# Reading a nanobody interface with a phage tail assembly chaperone

The target is a phage tail assembly chaperone from Fructilactobacillus, possibly a single domain of it: MATLKLNLQNIGLKNTISLKKTVENRKKFSKLALKMNDVQIESTQEQLKELDDDTDVKIAELREKLAKTDSLVESVKLKKEIKRMNLQRELNELEKTPEDAKKAESLIDEMNQGLIDALGLSDEQADEFNSYAPSTFEIAQAVSYINSRFAGMSDADFKTATKEQSGAPQDPKAS

The starting binder is a nanobody (VHH): QVQLQESGGGLVQPGGSLRLSCAASGTDIRENVMGWYRQAPGKERELVASISLNNFTIYAESVEGRFTISRDNVKNTLYLQMNSLKPEDTAMYYCRDFDEDSWGQGTQVTVSS

A model of the two together, with the target as the first chain:
């Protein structure tokens, strides 16, 4: 059976990985690609929440008003509003942070273990992968590369088309 | 059973823009690696852009920053937005489904004053 030789040095694997070109192997990596969409959706939703959160801007505006007012009544009102906004932000952080962190870690762990399993890595290769600790962007690049290779894109296509792959906007250093 | 139909080509002046569409039937492009190729007269067909299942994109160096590949999974349609067009972009543009090894018939893009 035909095999694919995969260069995965960008995720810490020093030697090429050989996989048979079978429907079964293709499906394993298709499933990983779809799972990566879940990771990307979660990351994008978090970025949107950060962009929509204008609490610091609003507090800065209130502090500017506080600095300019001569009214004692207005000063008290503004100080209370700033305090209320700060307390609400602290409450939101306390209520969300542990569960959000657990969800993100679980998705990343599932993705990493799924990739190790689908590539059929030996214990030594899994140690290489885990010691390198690839970023989610590097994992997504690797999954895209693998799926494209199984779909018939050649290594020459990657070398000719781009030296710096552009991905989803979750990694600002990618271009 | 798989059919890919391109549209959106035409004649445009340098600096102009076009958006190519590739309507797919008989396959679900959400699950496939899809791409655009182009072929100028007397040249080999070359990859212009591809998009993977996890939405990673690859672009030819000559088009990076000017072209954007995308897809609409509801309409089952692949797109190529082409901006800042140059005469060297003149070619027949083909949609490809890598998983089905299927090609569209092509749509002509001509960039000329």
């Amino acid at each position: 059976m035909a095999t694919l030789k995969l260069n995965l040095q960008n995720i810490g694997l020093k030697n090429t990985i050989s996989l048979k070109k079978t429907v079964e192997n293709r499906k394993k990596f298709s499933k990983l690609a779809l799972k990566m969409n879940d990771v990307q959706i979660e990351s994008t939703q978090e970025q949107l929440k950060e962009l929509d959160d204008d609490t610091d801007v609003k507090i800065a505006e209130l502090r500017e008003k506080l600095a300019k007012t001569d009214s004692l009544v207005e000063s008290v009102k503004l100080k209370k509003e700033i305090k209320r906004m700060n307390l609400q932000r602290e409450l939101n952080e306390l209520e969300k942070t542990p569960e959000d962190a657990k969800k993100a870690e679980s998705l990343i762990d599932e993705m990493n273990q799924g990739l190790i399993d689908a590539l059929g890595l030996s214990d030594e290769q899994a140690d290489e992968f885990n010691s390198y600790a690839p970023s989610t962007f590097e994992i997504a690049q690797a999954v895209s590369y693998i799926n494209s290779r199984f779909a018939g894109m050649s290594d020459a296509d990657f070398k000719t088309a781009t030296k710096e792959q552009s991905g989803a906007p979750q990694d600002p250093k990618a271009s | 059973q798989v059919q890919l139909q391109e549209s959106g080509g035409g004649l445009v002046q340098p600096g102009g823009s076009l958006r190519l569409s590739c309507a797919a039937s008989g396959t679900d492009i959400r699950e496939n690696v899809m791409g655009w190729y182009r072929q100028a007269p007397g040249k080999e067909r070359e990859l212009v852009a591809s998009i993977s299942l996890n939405n990673f994109t690859i672009y030819a160096e000559s088009v990076e920053g000017r072209f954007t590949i995308s897809r609409d999974n509801v309409k089952n349609t692949l797109y190529l937005q082409m901006n800042s067009l140059k005469p060297e972009d003149t070619a027949m543009y083909y949609c490809r489904d890598f998983d089905e090894d299927s090609w569209g018939q092509g749509t002509q893009v001509t960039v000329s004053s």

The site is largely helical. Initially, the binder's CDR2 loop lies against target A33 and N37 and the helical stretch from F137 to S144, and also reaches the target loop around F158 and A161. CDR1 touches target S148 and A151, while CDR3 meets target A151, M153 and R26.

Residues are numbered sequentially along each chain, without an antibody numbering scheme. Every structure and binding effect here is computed rather than measured. Each trial mutates the best design so far, called the template, and is compared with it.

## CDR3 and the tip of CDR2

Q: Binder D99 forms a salt bridge with target R26. What does D99->R do?

A: Predicted affinity falls, and the variant has no reliable bound pose. Reversing the charge puts two positive side chains close together, probably turning attraction into repulsion.

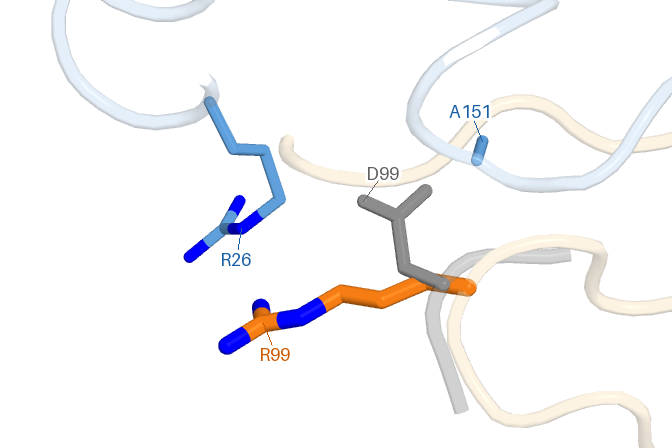
D99->R is shown near target R26 and A151, with the old side chain in gray, the new one in orange and target residues in blue. In every panel, a dashed line is a polar contact in that particular model; the discussion ignores those that don't recur across predictions.

Q: Binder L53 touches target A33 and has a backbone hydrogen bond with target N37. Binder N54 rests on target A33 and S144, and binder F98 on target A151 and M153. How do L53->T, N54->Q and F98->L fare together?

A: The combination is strongly disfavored by the calculation, which cannot place the binder with confidence. Shrinking two hydrophobic side chains may cost packing, but the blame cannot be assigned to any one mutation.

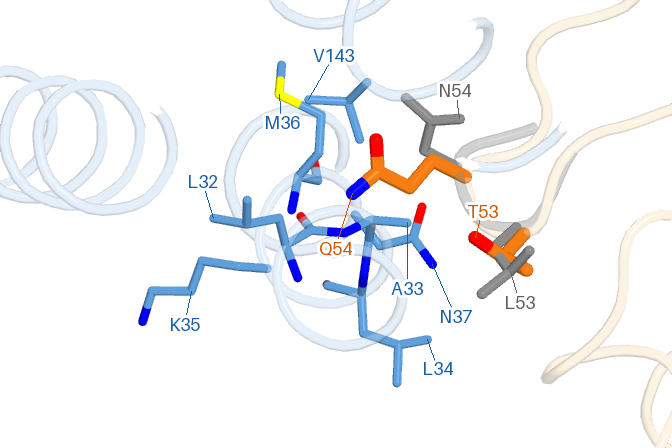
N54->Q and L53->T are laid onto the template's pose beside target A33, M36 and N37.

Q: What if only binder N54, against target A33 and S144, is changed, with N54->R?

A: This is predicted to impair binding severely. No dependable complex emerges, perhaps because a long, charged arginine fits poorly where a compact asparagine sits between helices. The starting design remains the template.

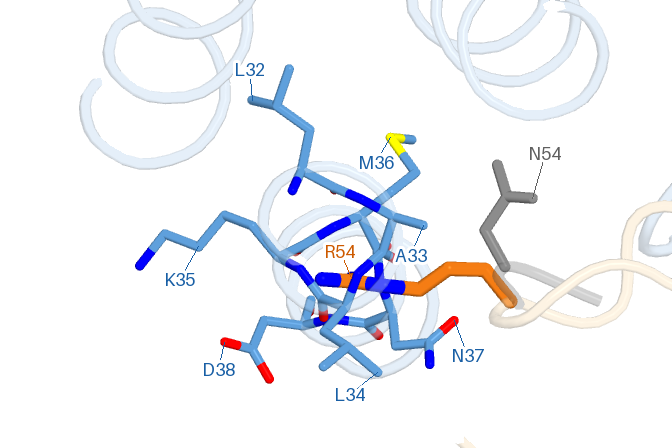
N54->R is laid onto the template's pose along target residues L32 to D38.

## The flanks of CDR2 and the M153 loop

Q: Binder Y59 only grazes target A161 and T162. Does Y59->H matter?

A: It is predicted to improve binding, and H59 joins the template. The smaller ring brushes target A161 and Q165 just as lightly, so the contacts do not explain the gain.

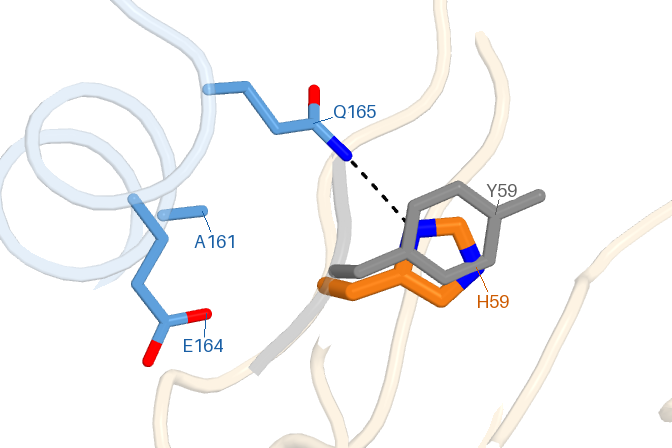
Y59->H is shown with target A161, E164 and Q165.

Q: Binder I58 nestles against target M153, F158 and A161. What comes of I58->L?

A: The variant is inferior by the score, and its pose is uncertain. Leucine has the same size as isoleucine but branches farther from the backbone, a shape that may fit less well in this template.

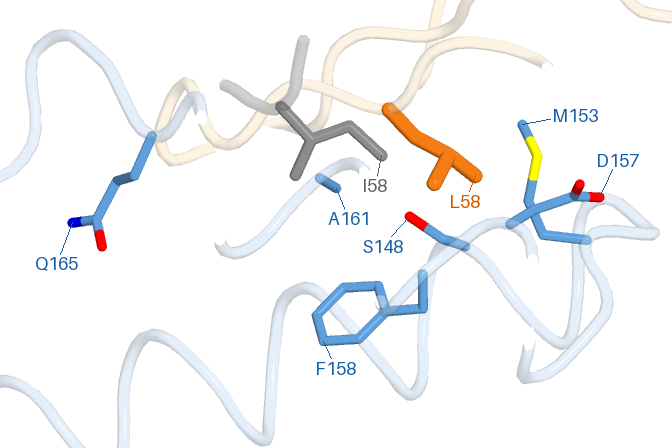
I58->L appears among target M153, F158 and A161.

Q: Binder S50 makes only glancing contact with target M153. What is the effect of S50->T?

A: Predicted affinity falls sharply, with no convincing placement of the binder. Threonine adds just a methyl group, which suggests there is little room here with the current neighbors and pose.

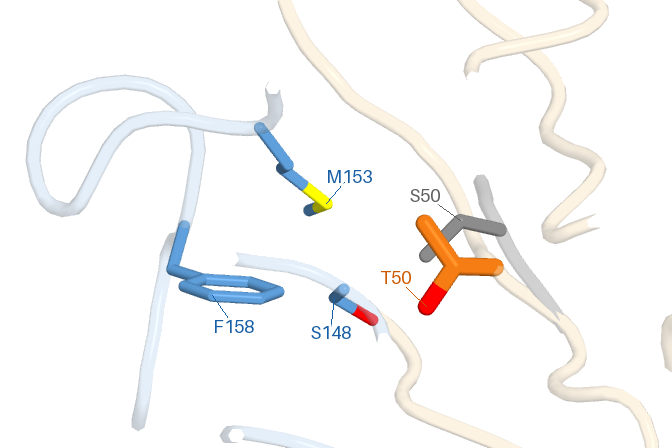
S50->T is shown near target S148, M153 and F158.

Q: The ring of binder F98 lies on target A151 and M153. How does F98->M compare?

A: It is expected to reduce affinity greatly, and no trustworthy pose results. Methionine is hydrophobic too, but a flexible chain probably cannot supply the broad, rigid face of a phenyl ring.

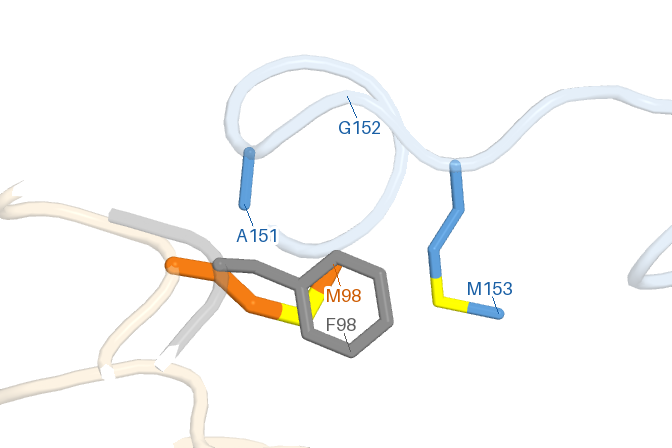
F98->M is shown beside target A151, G152 and M153.

Q: Binder S50 still sits at the fringe of target M153. What happens with S50->I?

A: The calculation strongly disfavors it and leaves the binding geometry unresolved. Isoleucine adds branched bulk and removes the hydroxyl, and either change could be costly.

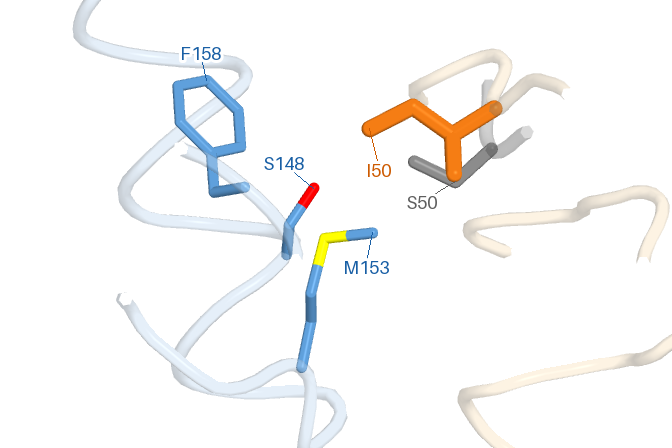
S50->I appears with target S148, M153 and F158.

Q: And S50->N, at that same light contact with target M153?

A: This variant is far inferior by the score and also lacks a reliable pose. Polarity alone does not seem to suffice, and this template appears to resist larger side chains at binder position 50. It keeps Y59->H as its only mutation.

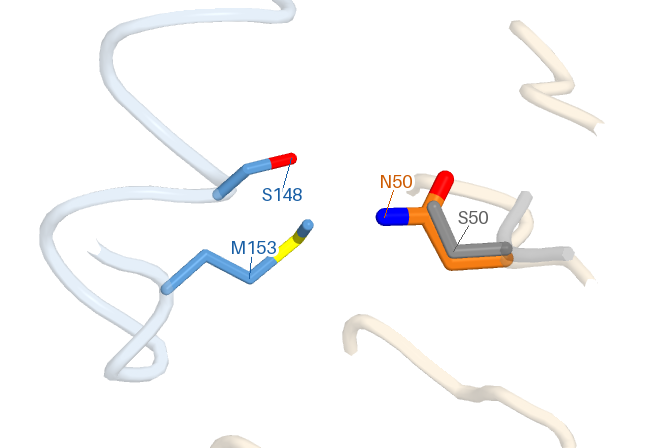
S50->N is shown next to target S148 and M153.

## CDR1 and CDR3

Q: Binder E31 hardly reaches target R26. What does E31->L do?

A: Predicted affinity rises, and L31 is carried forward. The pose shifts, with the leucine settling on target L34 while binder I58 loses contact with target A161. Trading a little-used charge for a hydrophobic contact plausibly accounts for the gain.

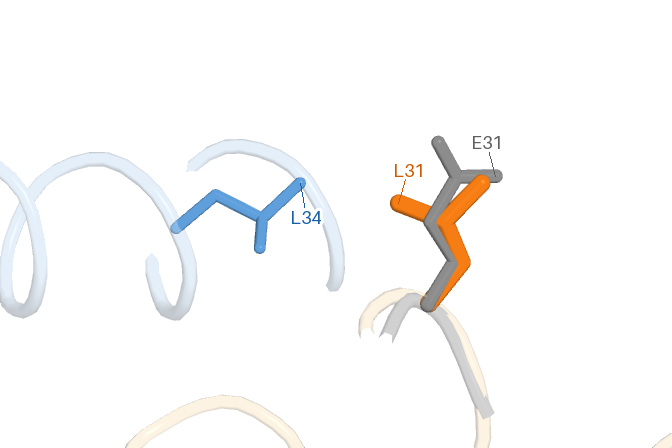
E31->L is shown with target L34.

Q: In the updated template, binder F98 still covers target A151 and M153. How does F98->M fare here?

A: Once more it is predicted to impair binding severely, with no dependable pose. The same result in two templates strengthens the inference that the ring's shape matters.

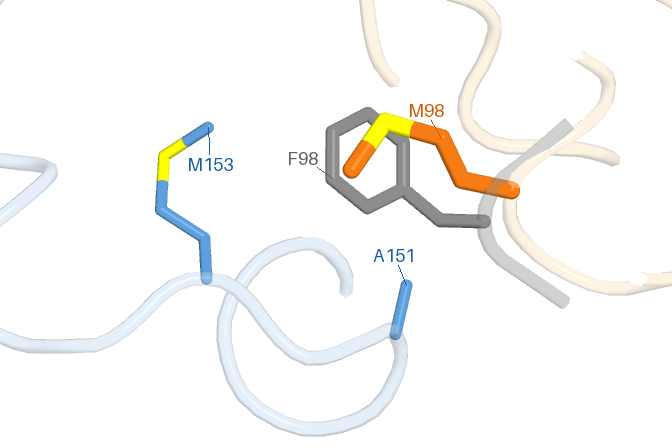
F98->M appears beside target A151 and M153.

## CDR2 and the surface from S144 to F158

Q: Binder S50 now presses on target M153, binder I58 leans on target F158, and binder T57 has no consistent target contact. What follows from combining S50->T, T57->P and I58->L?

A: The trio is favored by the calculation, and all three enter the template. The pose shifts again. Binder T50 hydrogen-bonds to target S148, binder L58 lies against target S144 and Y145, and binder P57 still has no steady partner. In the binder's framework, Y37 gains packing and a hydrogen bond with target D157, and L47 meets target M153. Binder L31 loses its contact with target L34, and binder S52 its hydrogen bond to target S144.

S50->T and I58->L are each disfavored alone in an earlier template, so context evidently matters. Proline may restrict the backbone in a way that suits both. However, it is never tested alone, and the pairing of the other two mutations or the presence of E31->L could also contribute.

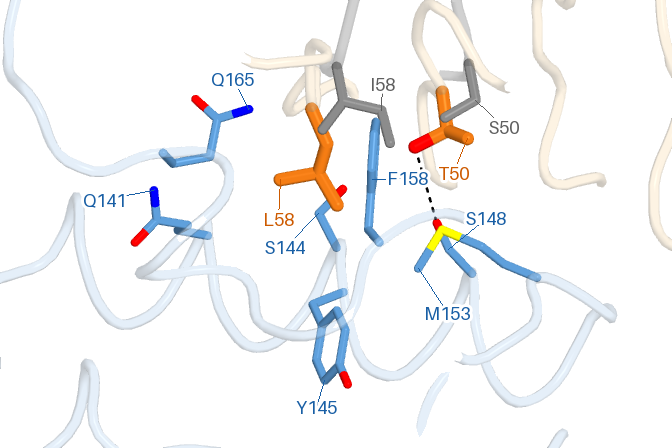
I58->L and S50->T are shown with target S144, Y145, S148, M153 and F158.

Q: Binder V33 contacts target N147, S148 and A151, binder S52 touches target S144, and binder F98 spans target A151, G152 and M153. What do V33->F, S52->G and F98->L do together?

A: Predicted affinity falls steeply. In a shifted pose, binder F33 meets target A33 and N147, while binder G52 has no lasting contact. Binder L98 keeps target A151 and gains a backbone hydrogen bond with target R26, but leaves target G152 and M153.

Binder Y37 and L47 both give up target D157 for A151, and binder L53 picks up target A33. The new contacts probably fail to repay the loosened hold on the target loop, though no single mutation is isolated.

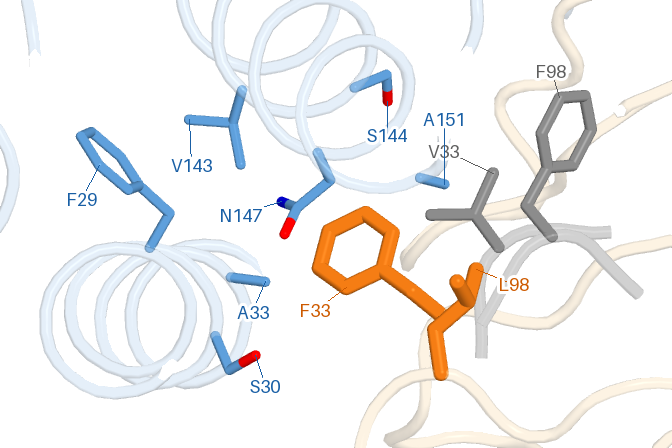
V33->F and F98->L appear near target A33, N147 and A151.

Q: Binder L53 rests on target S30 and L34, with a backbone hydrogen bond to target N37. Binder F56 lies across target F137, A140, Q141 and S144, with a backbone hydrogen bond to that serine. Binder L58 touches target S144 and Y145. What about L53->Q, F56->I and L58->R?

A: The set is expected to reduce affinity greatly, and no credible pose is found. Two leucines become polar or charged and a broad ring disappears, which likely strips packing from the helices. The individual effects cannot be separated.

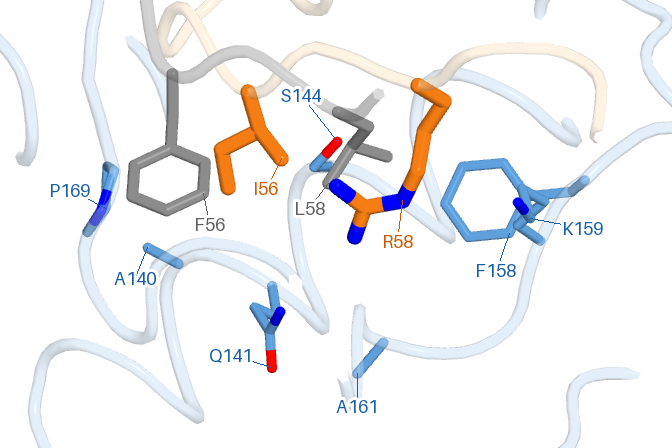
L58->R and F56->I are shown with target A140, Q141, S144 and F158.

## Aromatic side chains along the target loop

Q: Binder F98 sits over target A151, G152 and M153. What does adding a hydroxyl through F98->Y do?

A: The variant is far inferior by the score. The tyrosine retains target A151 and M153 but loses G152. Binder T50 gains contact with target M153, while binder Y37 loses both its packing and its hydrogen bond with target D157. The hydroxyl may be hard to accommodate without disturbing this loop.

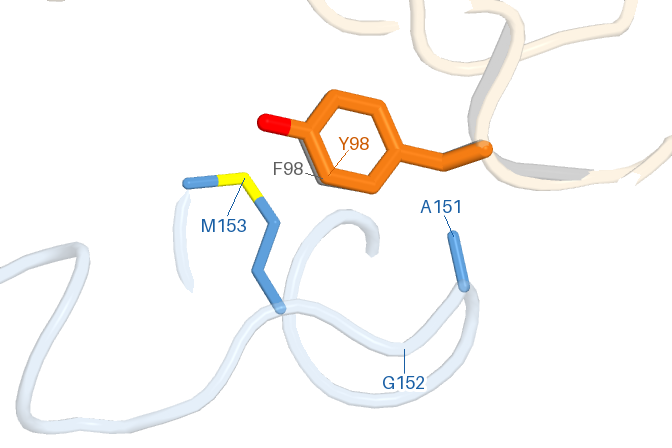
F98->Y is shown against target A151, G152 and M153.

Q: Binder H59 only skims target Q165. What happens when H59->Y restores the original residue?

A: Predicted affinity is about unchanged, so the template keeps H59. The tyrosine lightly touches target A161 and T162, and binder N55 gains a hydrogen bond to target N37. Histidine's earlier advantage seems to depend on the surrounding design.

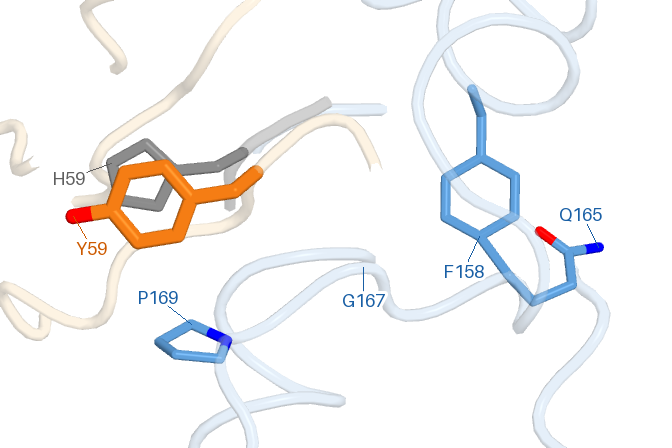
H59->Y appears with target F158, Q165, G167 and P169.

## The whole interface

The best design carries E31->L, S50->T, T57->P, I58->L and Y59->H. It is far superior to the start by the score, although its interface is modelled with only moderate confidence.

Its sequence is: QVQLQESGGGLVQPGGSLRLSCAASGTDIRLNVMGWYRQAPGKERELVATISLNNFPLHAESVEGRFTISRDNVKNTLYLQMNSLKPEDTAMYYCRDFDEDSWGQGTQVTVSS

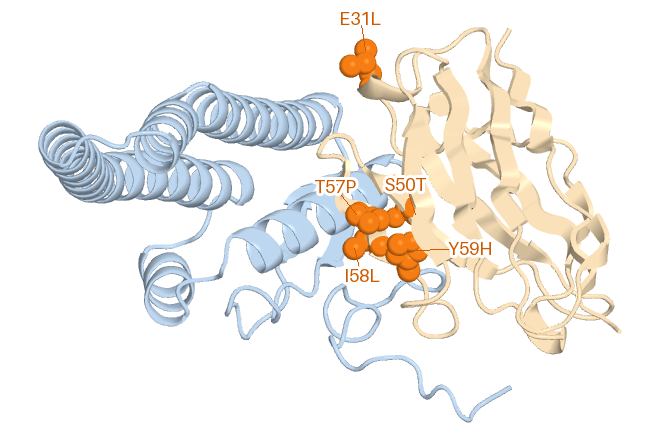
The final complex shows the target in pale blue and the binder in pale orange, with side chains that differ from the start as orange spheres.

## What this target wants

The predictions favor hydrophobic packing supported by well-placed polar groups. The clearest preferences are in CDR3: phenylalanine at binder position 98, over target A151 to M153, and an acidic binder D99 opposite target R26.

Along the helices, the favored binder uses a small hydrophobic V33, a small S52, a compact polar N54, an aromatic F56 and leucines at 53 and 58. Several of these are tested only in groups. Binder T50 offers a hydroxyl to target S148, and framework residues Y37 and L47 hold the target loop at M153 and D157. Binder T50, P57 and L58 are best treated as a set, while L31 and H59 end up contributing little direct contact.

The predictions argue against arginine at binder positions 54 or 99, methionine or tyrosine at 98, enlarging position 50 on its own, and combinations that trade CDR2's hydrophobic face for polar or charged side chains.